Interviewer: The target is a GGDEF domain-containing protein from Dorea longicatena: MRVFFYVKIYAFLSVSINHVEYFKGKYGMLYTENILRKGVQIFQKSTKEDVKICRVSENIFYFWLMESVELEIYIQQLKEAFRKKGEEEDLPFSFSNGIVI

The starting minibinder is: PSEKIEFLKKLLEALENGDPEEARRLIQEFLKDNPDVAEKAAKIEVYSNDEDDDLVVMVIKLIAVLASEDDDLRELLKQILKKR

Co-folded model of the target and the binder:
Amino acid sequence: MRVFFYVKIYAFLSVSINHVEYFKGKYGMLYTENILRKGVQIFQKSTKEDVKICRVSENIFYFWLMESVELEIYIQQLKEAFRKKGEEEDLPFSFSNGIVI
Amino acid sequence: PSEKIEFLKKLLEALENGDPEEARRLIQEFLKDNPDVAEKAAKIEVYSNDEDDDLVVMVIKLIAVLASEDDDLRELLKQILKKR
């Protein structure tokens, strides 16, 4: 394994996309999954850092940050991206996070 | 309980030391003894901006499975990742 001789985990986040039961009740399960995947797209596009994201349940994700990053700035960028997308789609689009480091 | 904890400690140490061969060996032995974890790890969706090494992907999946199932393991992982 020449390129990756070790894995360095710099930070670990638990992220929960909010309002899933509201979306299911109003729009049904298929549309709710589409909403959740739009959230995943934002998670993937909002940073240049080496970030790995595991979807551990329907709306809960673990973020693995493999490089040093200003965590507060990163989280704020994600929240701003969600706010903008929520305005565009007219949805209450947000997430809650727990920080390990 | 202590077997999963010891595995995580040894795995993370091997990765910190840049020893992917040891990490692969530890994973193979652990999954042989824990087929339920292997099954759950295979179902984890992983999203990344880069093409990743299969070792990195497997490590992430294993830690995600173990941390999601056991609060003690999740707390241990938090302590290990705190670097001072």

Designer: All structures and binding effects here are computed predictions, not laboratory measurements.

Interviewer: The first step gives the binder threonine in place of Ile44 and phenylalanine in place of Ile60. Loop residue Ile44 touches target Cys54, while Ile60, in helix 4, meets target Lys52, Cys54, Trp64 and Met66. Can this variant out-bind the start?

Designer: Yes, it is predicted to, and it becomes the template for further substitutions. The pose shifts: Phe60 lies against target Lys52, Ile53, Cys54 and Trp64, while Thr44 makes only glancing contact. The ring may fill this largely hydrophobic patch better, though neither substitution is isolated.

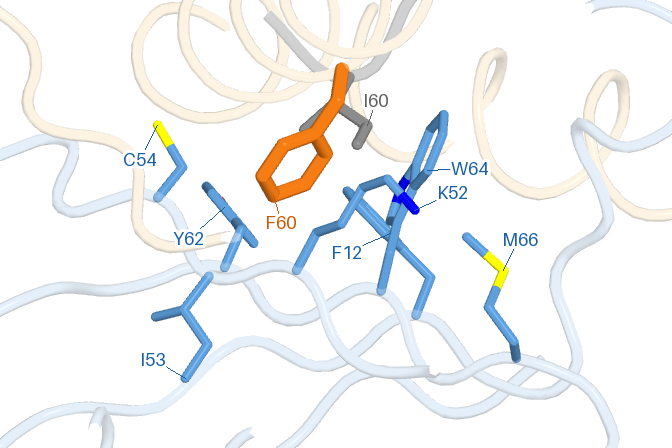
Phenylalanine (orange) in place of Ile60 (gray), with target residues including Lys52, Cys54 and Trp64 in blue. Each close-up shows one of several predicted models, with close polar atoms joined by dashes; the text counts only contacts that most of the models share.

Interviewer: Binder Lys78, in helix 5, grazes target Ile99. How would you classify binding with arginine in place of Lys78: increased, decreased or unchanged?

Designer: Essentially unchanged in the prediction, so the template stays. Arg78 touches target Val100 and hydrogen-bonds to its backbone, without evident benefit.

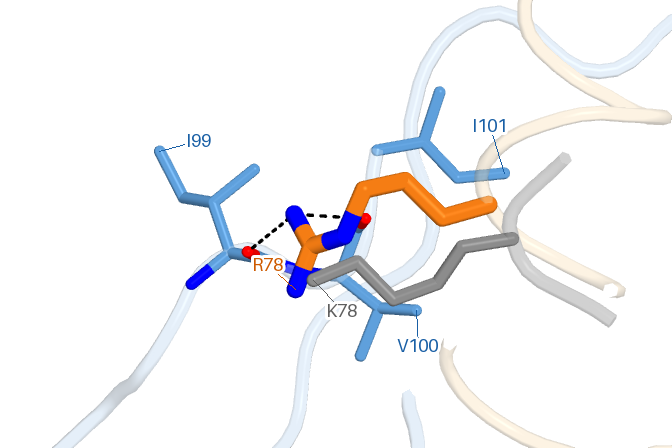
Arginine in place of Lys78, near target Ile99, Val100 and Ile101.

Interviewer: Binder loop residue Glu45 forms salt bridges with target Arg37 and Arg55, while binder Lys82 has no lasting contact. Would you expect leucine in place of Glu45 and valine in place of Lys82 to help engagement?

Designer: No, they are predicted to hinder it greatly. Leu45 keeps a backbone hydrogen bond to target Arg55 but loses both bridges, and Val82 meets target Ile101. Lost charge pairing may matter in this template, but either substitution could be responsible.

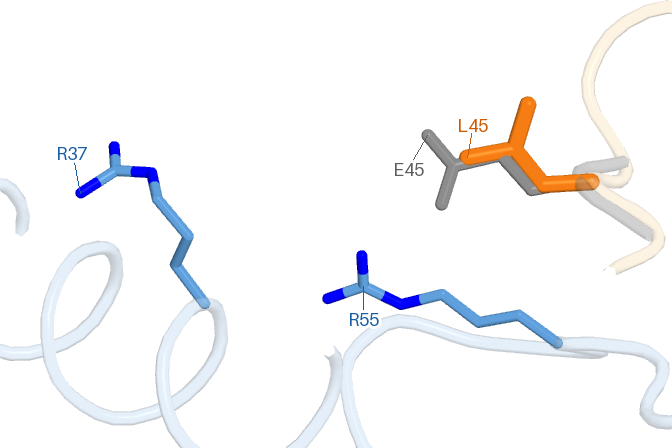
Leucine in place of Glu45, near target Arg37 and Arg55.

Interviewer: If the binder carried isoleucine in place of Leu55, a helix 4 residue without a regular target partner, would binding get stronger?

Designer: No, predicted binding would stay about the same. Binder Ile55 and Val56 now reach target Phe5, but the substitution is not kept.

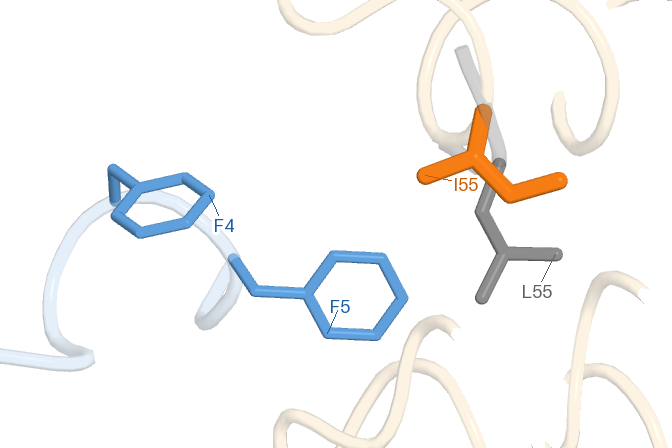
Isoleucine in place of Leu55, near target Phe4 and Phe5.

Interviewer: Binder Glu16, in helix 1, has no consistent contact, and loop residue Ser48 touches target Lys52. With leucine in place of Glu16 and aspartate in place of Ser48, is the binder likely to gain or lose affinity?

Designer: It is predicted to lose affinity. Asp48 adds a salt bridge to target Lys52 and Leu16 remains unengaged, so the contacts don't explain the loss.

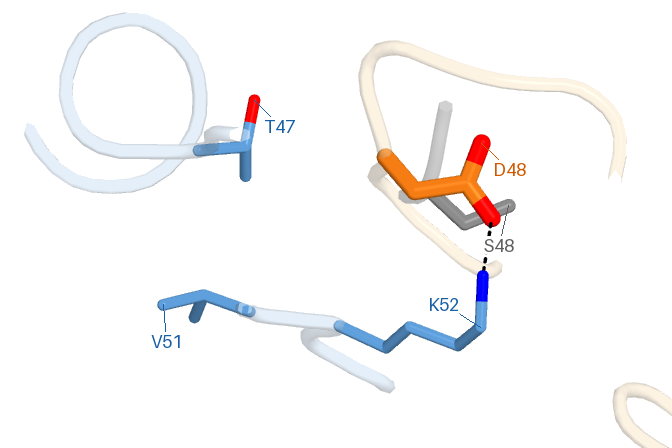
Aspartate in place of Ser48, near target Thr47, Val51 and Lys52.

Interviewer: Binder Ala64, in helix 4, rests on target Cys54 and Tyr62. How does binding shift, if at all, with isoleucine in place of Ala64?

Designer: Predicted binding shifts sharply downward, and no reliable bound arrangement emerges. Isoleucine is probably too bulky where this helix meets the target's strands.

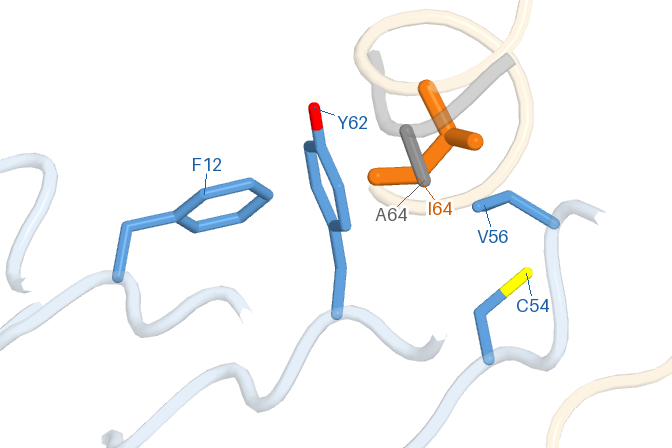
Isoleucine in place of Ala64, near target Cys54, Val56 and Tyr62.

Interviewer: Take tyrosine in place of Glu45, the partner of target Arg37 and Arg55, with isoleucine in place of the unengaged Leu55. Can this variant out-bind the template?

Designer: No, it is predicted to fall short. Tyr45 retains only the backbone bond to target Arg55, and Ile55 finds no stable partner. Since Ile55 alone is neutral, suspicion falls on Tyr45, at least in this combination.

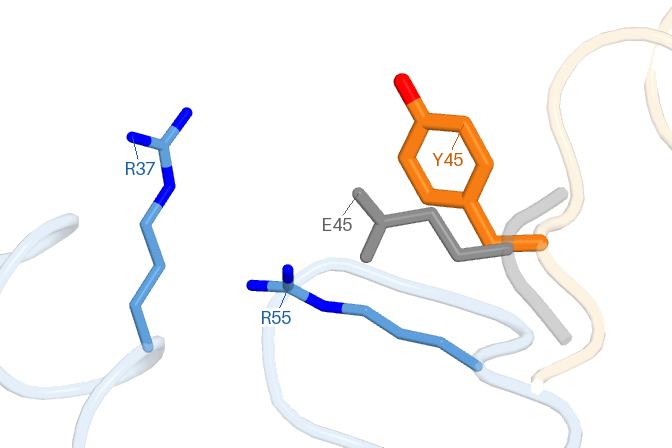
Tyrosine in place of Glu45, near target Arg37 and Arg55.

Interviewer: How would you classify binding with threonine in place of Ala64, the binder residue against target Cys54 and Tyr62?

Designer: Increased, by prediction, and this becomes the template. Thr64 keeps both contacts and hydrogen-bonds to target Trp64. Binder Phe60 also trades target Ile53 and Cys54 for Val7, Ile9 and Met66. Threonine branches like isoleucine but is smaller, so it plausibly fits while offering a useful hydroxyl.

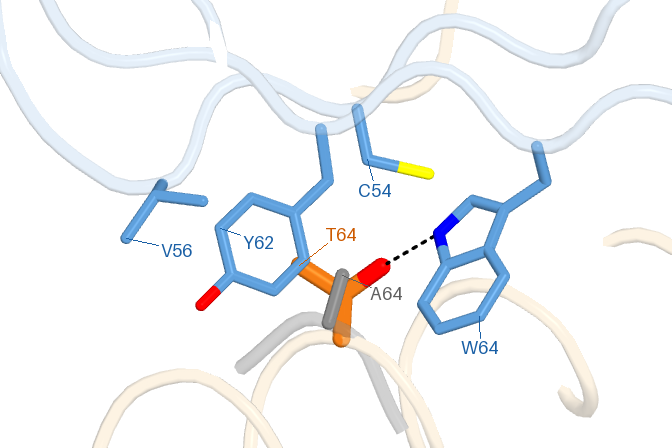
Threonine in place of Ala64, near target Cys54, Tyr62 and Trp64.

Interviewer: Binder Glu16 now brushes target Tyr6, Val7 and Lys8, and binder Lys82 brushes target Ile101. Would you expect arginine in place of each to help?

Designer: No, modelled engagement seems unaffected. Arg16 skims target Tyr6, and Arg82 settles against target Ile101. Tolerance of a charge reversal suggests that charge at position 16 matters little.

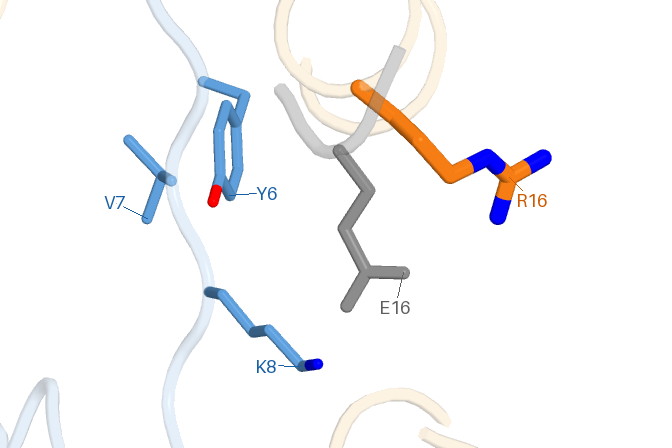
Arginine in place of Glu16, near target Tyr6, Val7 and Lys8.

Interviewer: Binder Leu55 now touches target Phe5, and Leu81, in helix 5, sits among target Ile9, Ala11, Phe12 and Ile101. With phenylalanine in place of Leu55 and glutamine in place of Leu81, would binding get stronger?

Designer: No, it is predicted to weaken instead. The binder repositions, Phe55 disengages, and Gln81 hydrogen-bonds to the backbone of target Ile9 and Tyr10. Those bonds may not repay the hydrophobic packing lost at both positions.

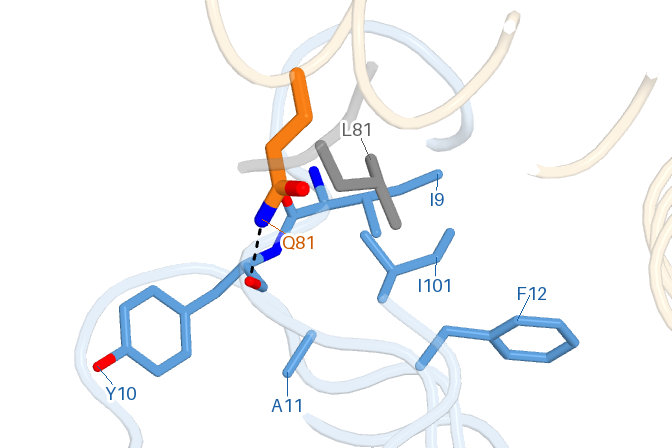
Glutamine in place of Leu81, near target Ile9, Tyr10, Phe12 and Ile101.

Interviewer: In binder helix 4, Ile63 contacts target Trp64 and Ala67 contacts target Tyr62. Is a variant with valine in place of Ile63 and lysine in place of Ala67 likely to gain or lose affinity?

Designer: A large loss is predicted. Both positions keep their partners and Lys67 adds target Phe12, but the pose moves and contacts with target Phe5 and Val7 drop away. Partly burying a charge could be costly, as could shortening residue 63.

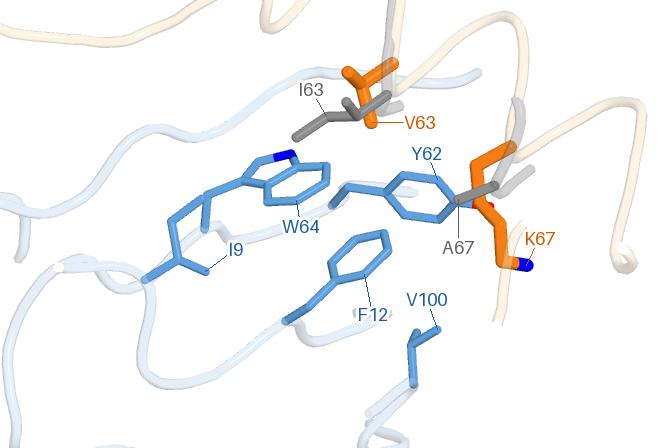
Lysine in place of Ala67 and valine in place of Ile63, near target Phe12, Tyr62 and Trp64.

Interviewer: Binder Glu45 still pairs with target Arg37 and Arg55. How does binding shift, if at all, with tyrosine in place of Glu45 alone?

Designer: It doesn't shift appreciably in the prediction, so Glu45 stays. The bridges go, the backbone bond remains, and binder Tyr47 gains a hydrogen bond to target Arg55, perhaps compensating. The bridges appear dispensable in this template.

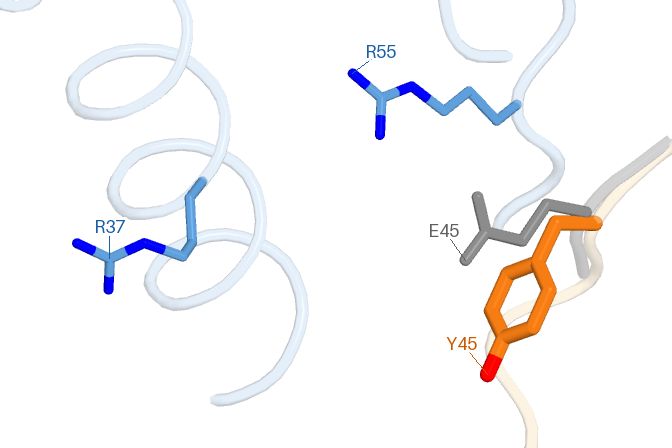
Tyrosine in place of Glu45, beside target Arg37 and Arg55.

Interviewer: Binder Val56, in helix 4, leans on target Phe5, and terminal Arg84 grazes target Lys8 and Ile9. Can a variant with isoleucine in place of Val56 and leucine in place of Arg84 out-bind the template?

Designer: No, the prediction is a tie. Ile56 only skims target Phe4, Val7 and Lys52, and Leu84 has no lasting partner, suggesting the original contacts contribute little.

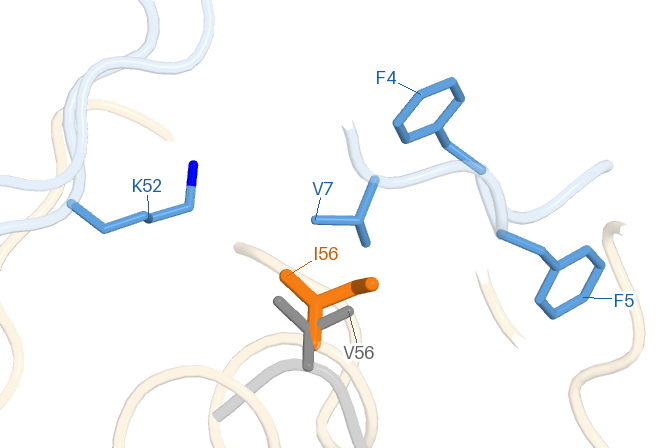
Isoleucine in place of Val56, near target Phe4, Phe5, Val7 and Lys52.

Interviewer: How would you classify binding with glycine in place of Ala67, which rests on target Tyr62?

Designer: About unchanged, as computed. Gly67 hardly reaches that ring, so alanine's methyl group probably adds little.

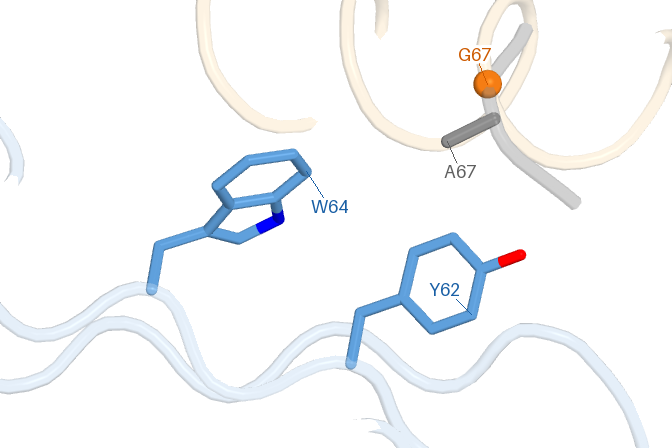
Glycine in place of Ala67, near target Tyr62 and Trp64.

Interviewer: Binder Glu16 brushes target Tyr6 through Lys8, and binder Phe60 contacts target Val7, Ile9, Lys52, Trp64 and Met66. Would you expect asparagine in place of Glu16 and arginine in place of Phe60 to help?

Designer: No, they are expected to hinder engagement severely, and the binder cannot be placed with confidence. Arginine would bring positive charge into a greasy patch beside target Lys52. That seems the likelier cause, though Asn16 is not ruled out.

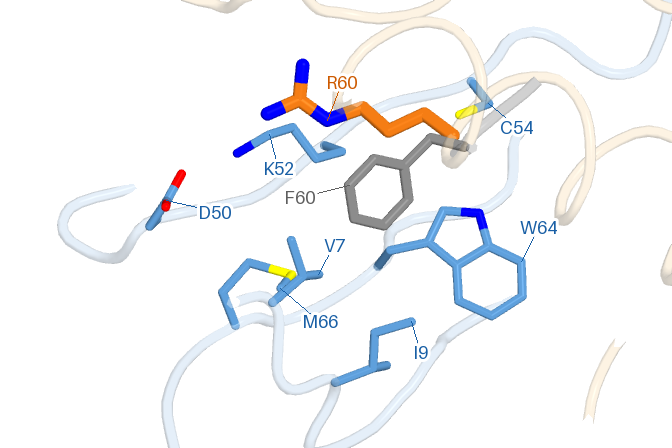
Arginine in place of Phe60, laid onto the template's pose near target Ile9, Lys52, Trp64 and Met66.

Interviewer: Binder Leu15, in helix 1, touches target Phe5 and Val7, and binder Leu81 meets target Ile9, Ala11, Phe12 and Ile101. With phenylalanine in place of Leu15 and tyrosine in place of Leu81, would binding get stronger?

Designer: No, modelled binding would stay about the same. Phe15 contacts target Phe4 and Val7, while Tyr81 keeps target Ile9 and Ile101. The rings seem to preserve enough nonpolar packing.

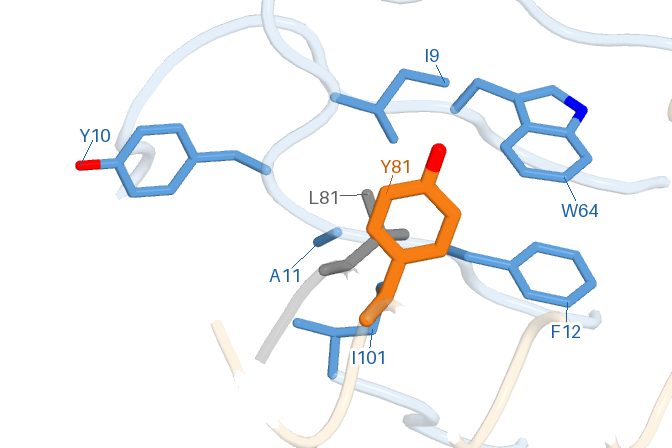
Tyrosine in place of Leu81, near target Ile9, Phe12 and Ile101.

Interviewer: Binder loop residue Tyr47 lies against target Val40, Ile53 and Arg55, pairing backbones with Ile53. Binder Ser68, in helix 4, touches target Tyr62. With valine in place of Tyr47 and histidine in place of Ser68, is affinity likely to rise or fall?

Designer: It is predicted to rise, making this the template. Val47 keeps those contacts, and its backbone hydrogen-bonds to target Gln44. His68 touches target Val56, Ile60 and Tyr62, hydrogen-bonding to the tyrosine. Binder Glu16 and Ser48 gain bonds to the target's backbone, while binder Glu45 loses its salt bridges. A closer overall fit may explain the gain, but neither substitution can be credited alone.

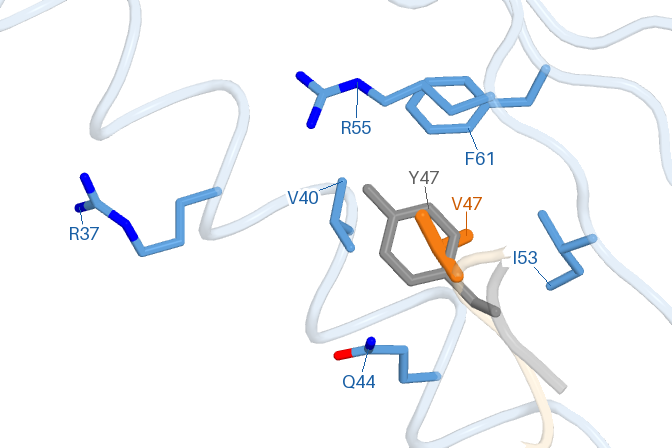
Valine in place of Tyr47, near target Val40, Gln44, Ile53 and Arg55.

Interviewer: Binder Ala67 now contacts target Tyr62 and Trp64, and binder Arg84 grazes target Lys8. How does binding shift, if at all, with isoleucine in place of Ala67 and glutamine in place of Arg84?

Designer: No real shift is predicted, so the template stays. Ile67 adds target Phe12 and Gln84 hydrogen-bonds to target Lys8, but binder Glu16 loses its backbone bond to target Val7. These effects may cancel.

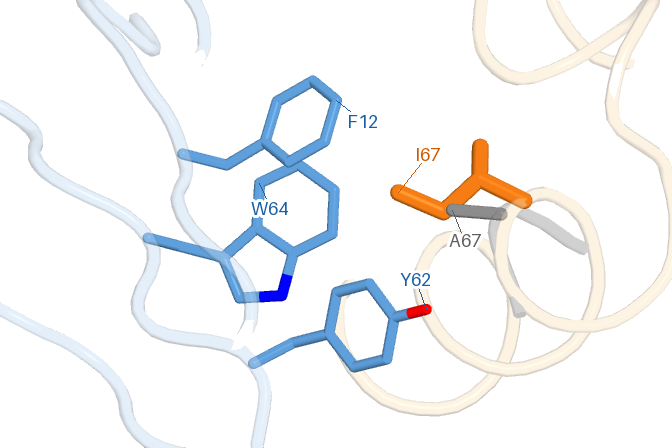
Isoleucine in place of Ala67, near target Phe12, Tyr62 and Trp64.

Interviewer: Which design is best overall?

Designer: The one carrying Thr44, Val47, Phe60, Thr64 and His68, predicted to bind far better than the start through a confidently modelled interface: PSEKIEFLKKLLEALENGDPEEARRLIQEFLKDNPDVAEKAAKTEVVSNDEDDDLVVMVFKLITVLAHEDDDLRELLKQILKKR

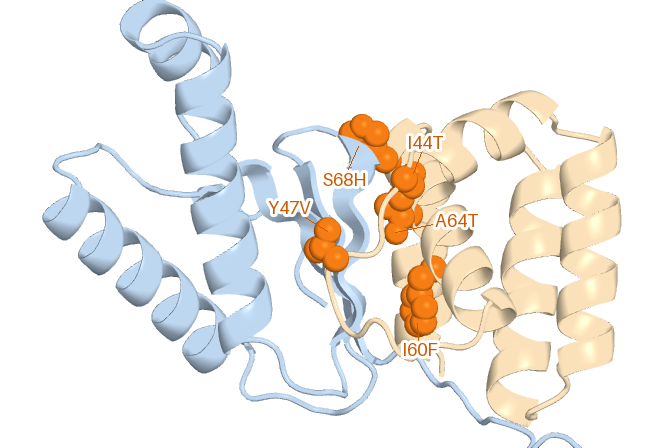
The final complex, with the target pale blue, the binder pale orange and side chains that differ from the start as orange spheres.

Interviewer: What does this target want from a binder?

Designer: The predictions favor binder helix 4 lying across the target's strands, with an aromatic ring at position 60 and a small hydrogen-bonding threonine at 64, both meeting target Trp64. They also favor histidine at 68, against target Tyr62, together with valine at 47, in a loop that pairs backbones with target Ile53 and Arg55. Binder positions 15 and 81 suit leucine or aromatic side chains, covering target Val7, Ile9 and Ile101.

They disfavor bulk at binder position 64. On the less certain evidence of paired substitutions, they also disfavor positive charge at 60 or 67, glutamine at 81, leucine at 45 and aspartate at 48. Extra contacts at the interface's edge bring no predicted gain by themselves.